A tyrosine stands out from one strand of the target, a LytTR family transcriptional regulator from Cytophagia, and several side chains of a 65-residue minibinder gather around it.

Target sequence, possibly a single domain: MILSPTPTTHYNHQHRLPFEWAAVVRMKGESNYTVFVLANGHSYLSSKSLCVYQPHLPAGFVRVHKGCVVNREFVVRINPYTKGLLMQDGSTVEVARRRWREVVEVVAS

Starting binder: NPVDENPMSPERREIFYEQVRRMVREFGSEEEVAEQFRELFGDNPDYEYVARLFYAFLAEIKREQ

Predicted structure:
């Protein structure tokens, strides 16, 4: 809403998201909805499930578990003991064990 | 029916409420806000539930004005 969509991002236009992908810190999926957690501190509720977005995620977005995708640009720290990511918004996101190697490769690249 | 047995979580309801407040501030009329809501949520399987919640929030926001 408060972030303008960009004409250089056809996915945002196609899915009627009022923000650029670059503004997204992380995505949370639950049932028929996705919550976009944005860099400006707002959250945005989408009527589409996470699986609708997954094939269209830009580079740097990685699924960390069934209900969560993170943007590597907003990962502050990797904790290998907890298999967790500290996000710029202050949240900690756990990474599923089966996804850990892939997530670290994306985040460290 | 997931809607009847598993309503929107309190966290998601708060996010949605704040989203509706931002829409009210951004658009000039209640009719424009409602049109945007229908465009964004109109094909959601939970539409009837979400629509009831949307209009309840809209009414609450108007009372705060």
């Amino acid at each position: 809403m408060i972030l303008s969509p960009t004409p250089t991002t056809h996915y945002n236009h196609q899915h009627r998201l009022p923000f650029e992908w670059a503004a997204v810190v992380r995505m949370k999926g639950e049932s028929n909805y996705t919550v976009f957690v944005l860099a400006n501190g707002h959250s945005y509720l989408s009527s589409k499930s996470l699986c609708v977005y997954q094939p269209h995620l830009p580079a740097g977005f990685v699924r960390v578990h069934k209900g969560c995708v993170v943007n590597r640009e907003f990962v502050v720290r990797i904790n290998p003991y907890t298999k967790g990511l500290l996000m710029q918004d202050g949240s900690t996101v756990e990474v599923a064990r089966r996804r850990w190697r892939e997530v670290v490769e994306v985040v460290a690249s | 029916n997931p809607v009847d047995e598993n309503p929107m979580s309190p966290e998601r309801r708060e996010i949605f409420y704040e989203q509706v407040r931002r829409m009210v501030r951004e658009f000039g009329s209640e009719e424009e806000v409602a049109e945007q809501f229908r465009e964004l949520f109109g094909d959601n399987p939970d539409y009837e539930y979400v629509a009831r919640l949307f209009y309840a929030f809209l009414a609450e926001i108007k009372r705060e004005q």

All structures and effects on binding here are computed, not measured. Each variant makes one swap in the running best, which is initially the starting binder.

## Variant 1: F27Y

Binder F27, in helix 1, has no steady contact with the target. What does adding a hydroxyl do?

Prediction: Binding is expected to stay about the same. Y27 only grazes target P5, and the swap is set aside.

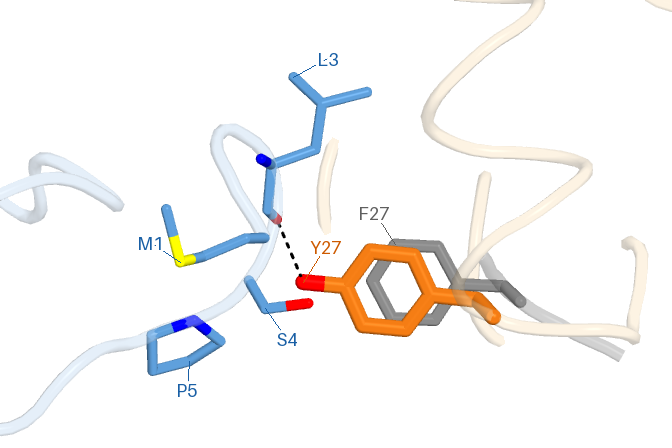
F27Y near target M1, L3, S4 and P5, with the old side chain gray, the new one orange and target residues blue. In every panel, a dashed line is a polar contact in that particular model; the text follows the consensus of the predictions, so the two can differ.

## Variant 2: Q36E

Binder Q36, in helix 2, also lacks a steady partner. Does a negative charge matter here?

Prediction: The swap is predicted to boost binding and joins the running best. E36 forms a salt bridge with target R16, the likely source of the gain.

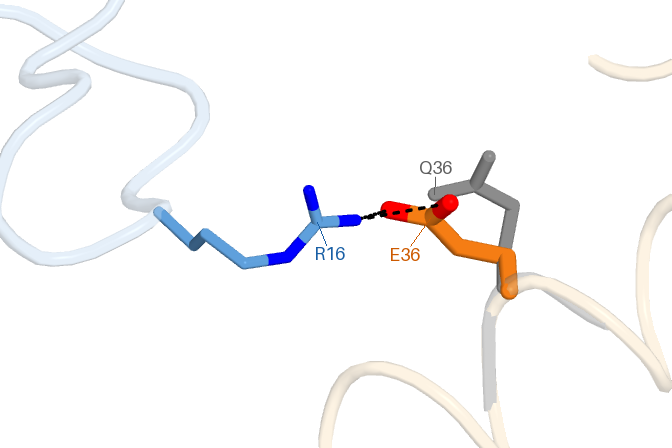
Q36E beside target R16.

## Variant 3: A56V

Binder A56, in helix 3, makes no lasting target contact. What follows from a bulkier valine?

Prediction: Valine is predicted to be tolerated, without benefit. It does not engage the target either, so alanine stays.

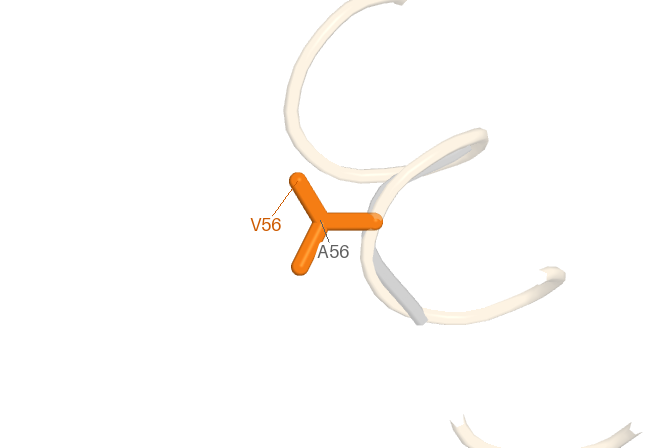
A56V, with no target residue close enough to draw.

## Variant 4: P7K

Binder P7, in the first loop, brushes target Y33. How does a flexible, charged lysine compare?

Prediction: Modelled binding hardly changes. K7 has the same glancing contact, and proline is retained.

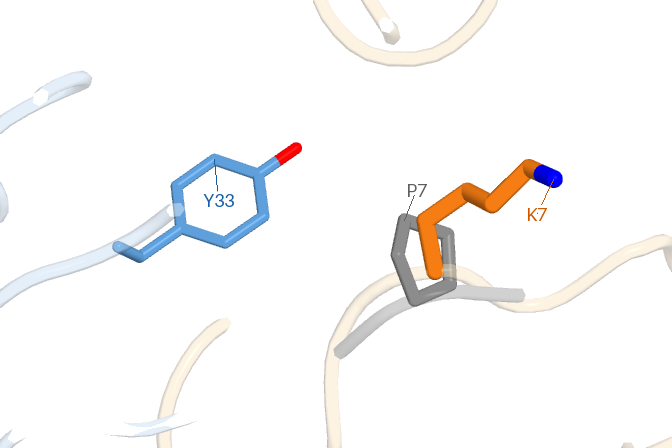
P7K beside target Y33.

## Variant 5: Q19W

From helix 1, binder Q19 rests against target Y44 and L45 and hydrogen-bonds to the L45 backbone. What happens with tryptophan?

Prediction: It is predicted to diminish binding sharply and is dropped. No reliable pose emerges; plausibly the large ring cannot reproduce the amide's bond to the strand.

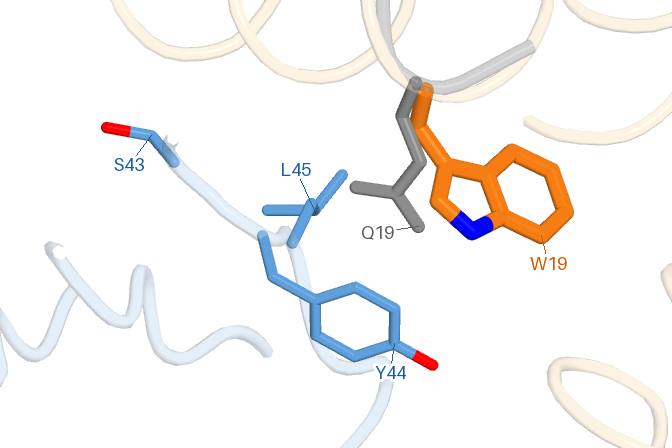
Q19W laid onto the earlier design's pose, with target S43, Y44 and L45.

## Variant 6: R12Q

Binder R12, in helix 1, touches target V35 and forms a salt bridge with target E30. What does a shorter, neutral glutamine do?

Prediction: A large boost in binding is predicted, and R12Q is carried forward. Q12 hydrogen-bonds to the backbone of target E30 and nestles against Y33 and L45. That fit may suit the strand better than an exposed charge pair, although contacts elsewhere also change.

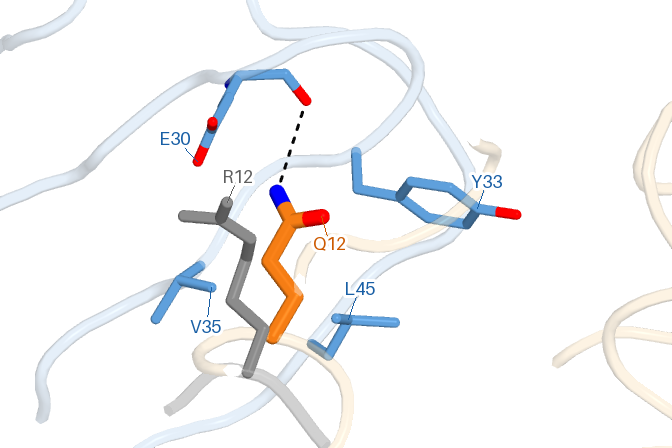
R12Q among target E30, Y33, V35 and L45.

## Variant 7: R22M

Binder R22, in helix 1, lies against target H42 and hydrogen-bonds to it and to the S43 backbone. How does methionine fare?

Prediction: This swap is predicted to be highly damaging, so arginine stays. M22 holds no steady contact and the pose shifts, probably because its side chain cannot donate those hydrogen bonds.

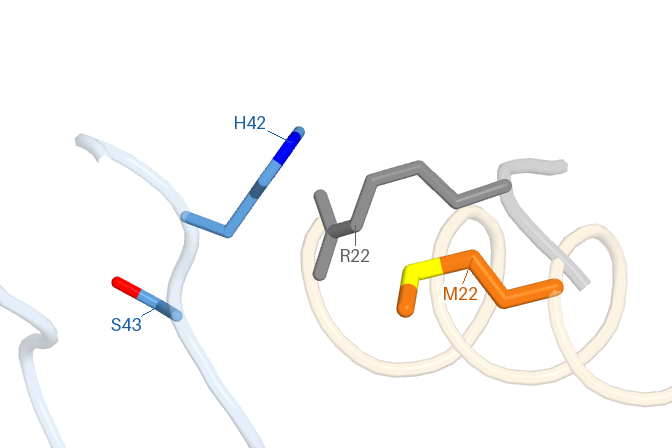
R22M beside target H42 and S43.

## Variant 8: N44H

Binder N44, in the loop after helix 2, touches and hydrogen-bonds to target S47. What changes with histidine?

Prediction: Histidine is predicted to be advantageous and enters the running best. H44 bonds to both the side chain and backbone of target S47 and spreads across S46 to K48. Binder D43 also gains a salt bridge with target K48. The ring seems to add surface while preserving polar bonding.

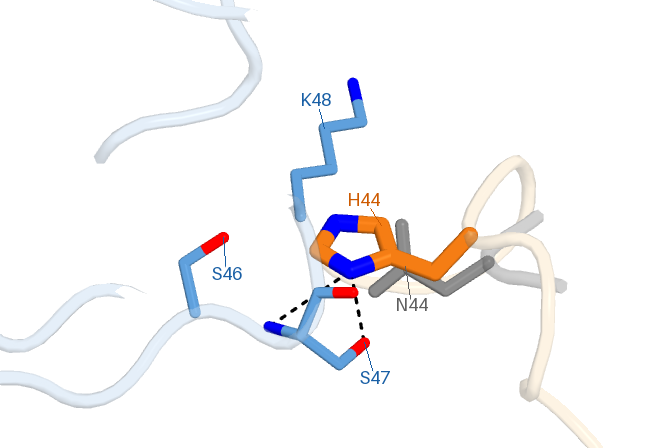
N44H against target S46, S47 and K48.

## Variant 9: E39S

Binder E39, in helix 2, hydrogen-bonds through its backbone to target R16. Does shrinking it to serine matter?

Prediction: The effect on binding is predicted to be neutral, and E39 remains. S39 keeps the backbone bond and adds a hydrogen bond to target H10, without evident benefit.

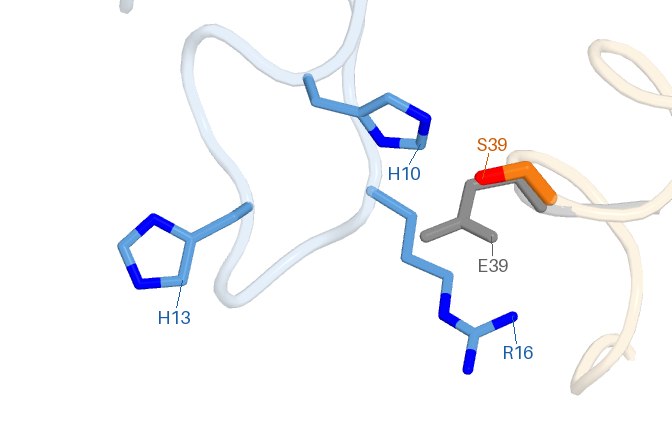
E39S near target H10, H13 and R16.

## Variant 10: F41T

Binder F41, in helix 2, leans on target Y44. What does a small, branched threonine do there?

Prediction: Binding is predicted to diminish greatly, and the swap is discarded. T41 has no steady partner, and binder D43 loses its salt bridges with target R16 and K48. The phenyl ring may both cover the target and brace the neighbouring loop.

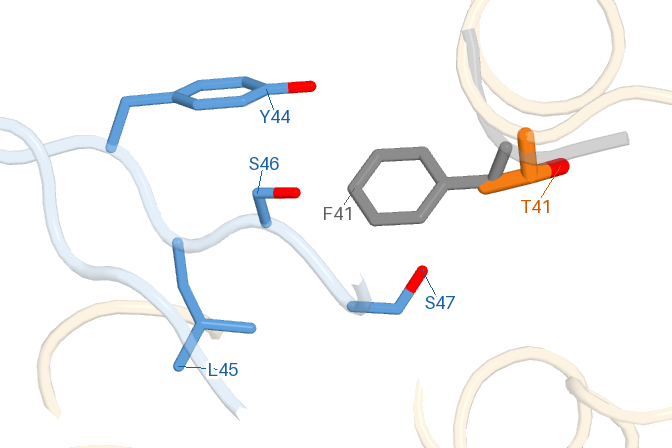
F41T near target Y44, L45, S46 and S47.

## Variant 11: Q19V

Binder Q19 still touches target Y44 and bonds to the L45 backbone. How does a compact valine compare?

Prediction: Valine is predicted to be severely damaging, so Q19 stays. Again no dependable pose is found. With both large and small replacements faring badly, the amide's backbone bond looks like the missing feature.

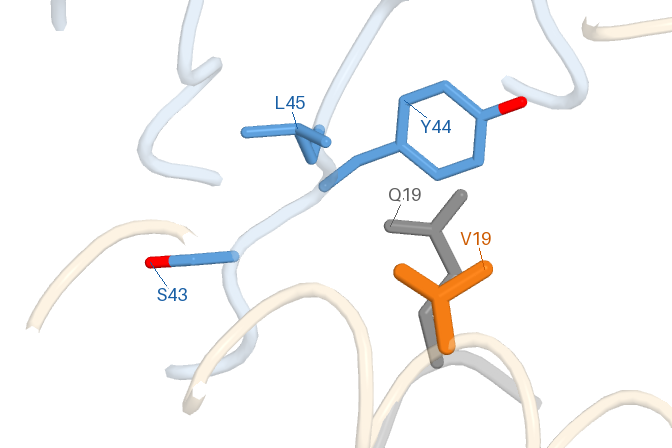
Q19V with target S43, Y44 and L45.

## Variant 12: Q12W

Binder Q12 bonds to the backbone of target E30 and contacts Y33 and L45. What does tryptophan's broad ring bring?

Prediction: It is predicted to diminish binding and is not kept. W12 touches target K28 to E30, Y33 to V35, and L45, but the backbone bond disappears and the pose moves. Wider contact apparently cannot replace a well-placed polar group.

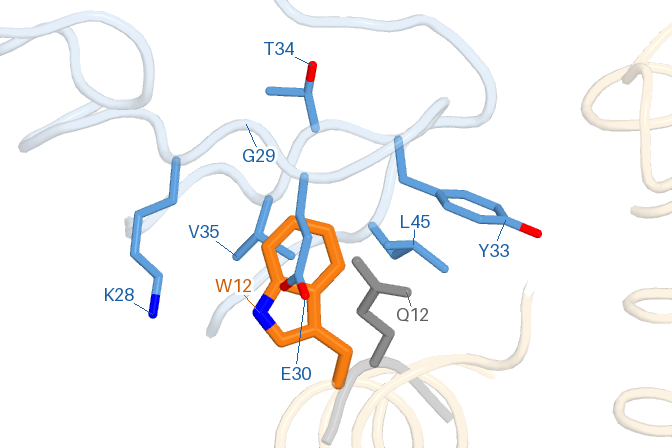
Q12W among target K28, G29, E30, Y33, T34, V35 and L45.

## Variant 13: F41E

Binder F41 sets its ring against target Y44. What if glutamate takes its place?

Prediction: The swap is predicted to be damaging, and phenylalanine remains. E41 hydrogen-bonds to target S47 but leaves Y44, while binder D43 loses its bridge to target K48. The new bond may partly offset the missing ring, which would explain a milder loss than with threonine.

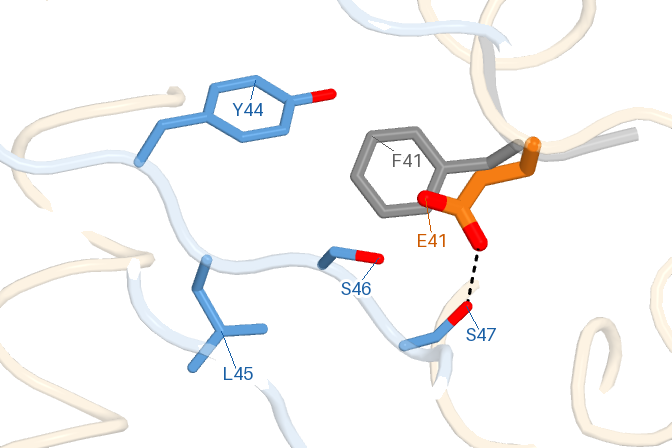
F41E near target Y44, L45, S46 and S47.

## Variant 14: M8S

Binder M8, in the first loop, lies across target Y33 and L45. How does a small, polar serine fare?

Prediction: Serine is predicted to diminish binding steeply, so M8 is retained. S8 makes no steady contact, the pose shifts, and binder Q12 loses its bond to the backbone of target E30. Methionine likely anchors this end on a hydrophobic patch.

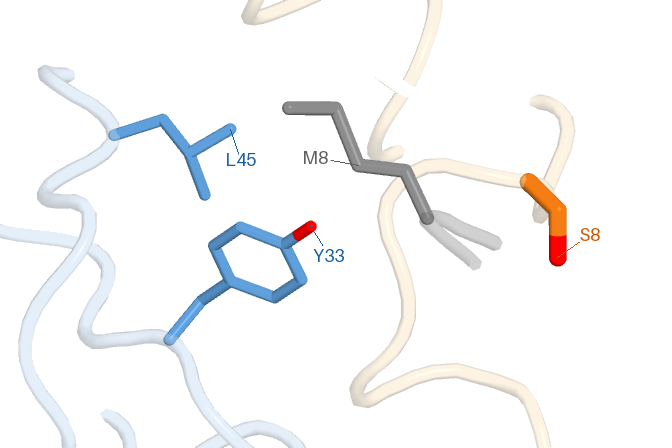
M8S beside target Y33 and L45.

## Variant 15: L40Y

Binder L40, in helix 2, sits against target P18. What comes of a larger tyrosine?

Prediction: Diminished binding is predicted, and leucine stays. Y40 reaches target R16, L17 and P18, but binder D43 loses its bridge to R16, and binder D46 its hydrogen bonds to target Y33 and S47. The extra bulk may unsettle that binder loop.

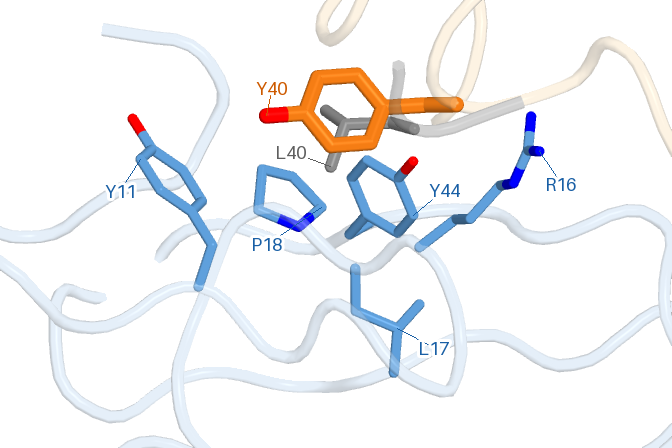
L40Y among target Y11, R16, L17, P18 and Y44.

## Variant 16: E39L

Binder E39 meets target R16 through its own backbone. Does a hydrophobic leucine make a difference?

Prediction: Leucine is predicted to be tolerated but no better, and is not adopted. L39 touches target Y11 and keeps the backbone bond, which probably explains why the side chains tried here are interchangeable.

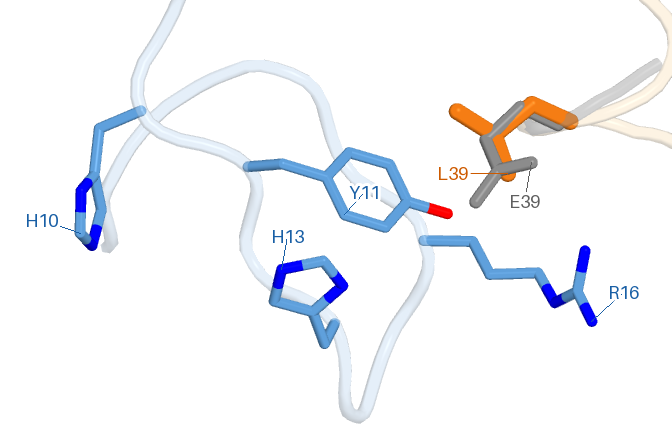
E39L near target H10, Y11, H13 and R16.

## Variant 17: D43P

Binder D43, in the loop after helix 2, forms salt bridges with target R16 and K48. What does a rigid proline do?

Prediction: Proline is predicted to be very damaging and is left out. P43 has no steady contact, and binder F41, H44 and D46 each lose an interaction. Both the missing charge and an altered loop shape could contribute.

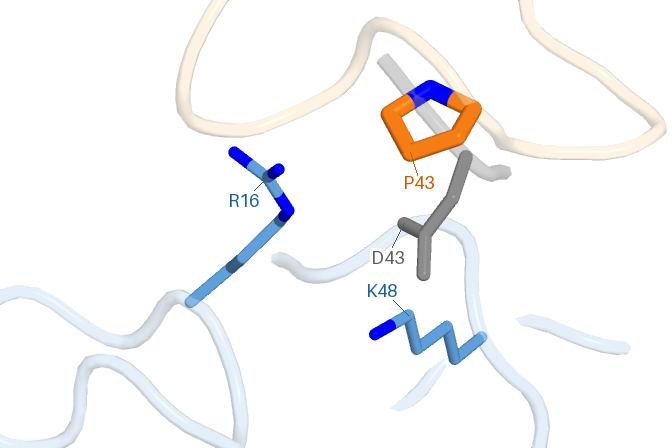
D43P beside target R16 and K48.

## What the predictions favor

The overall best is R12Q/Q36E/N44H, predicted to bind far better than the start, with a confidently modelled interface.

Final binder: NPVDENPMSPEQREIFYEQVRRMVREFGSEEEVAEEFRELFGDHPDYEYVARLFYAFLAEIKREQ

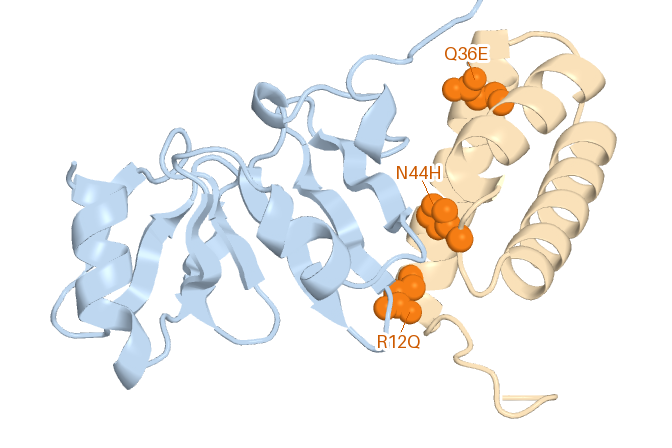
The final complex, with the target pale blue, the binder pale orange and side chains that differ from the start as orange spheres.

Along helix 1, the predictions favor polar side chains that reach the target's backbone: Q12 to target E30, Q19 to L45, and R22 to S43. They also favor fitted hydrophobic groups, with binder M8 on target Y33 and L45, L40 on P18, and F41 on Y44.

In the loop after helix 2, the preference is for an acidic D43 between target R16 and K48, and a hydrogen-bonding H44 ring over target S47. Glutamate is favored at binder position 36, though in the final model it bonds to target T9 instead of R16. Positions 7, 27, 39 and 56 accept the swaps tried.

The predictions argue against trading those backbone-binding side chains for hydrophobic ones, making M8 or F41 smaller and polar, placing proline at 43, or putting bulky aromatics at 12 or 40, even when they touch more of the target.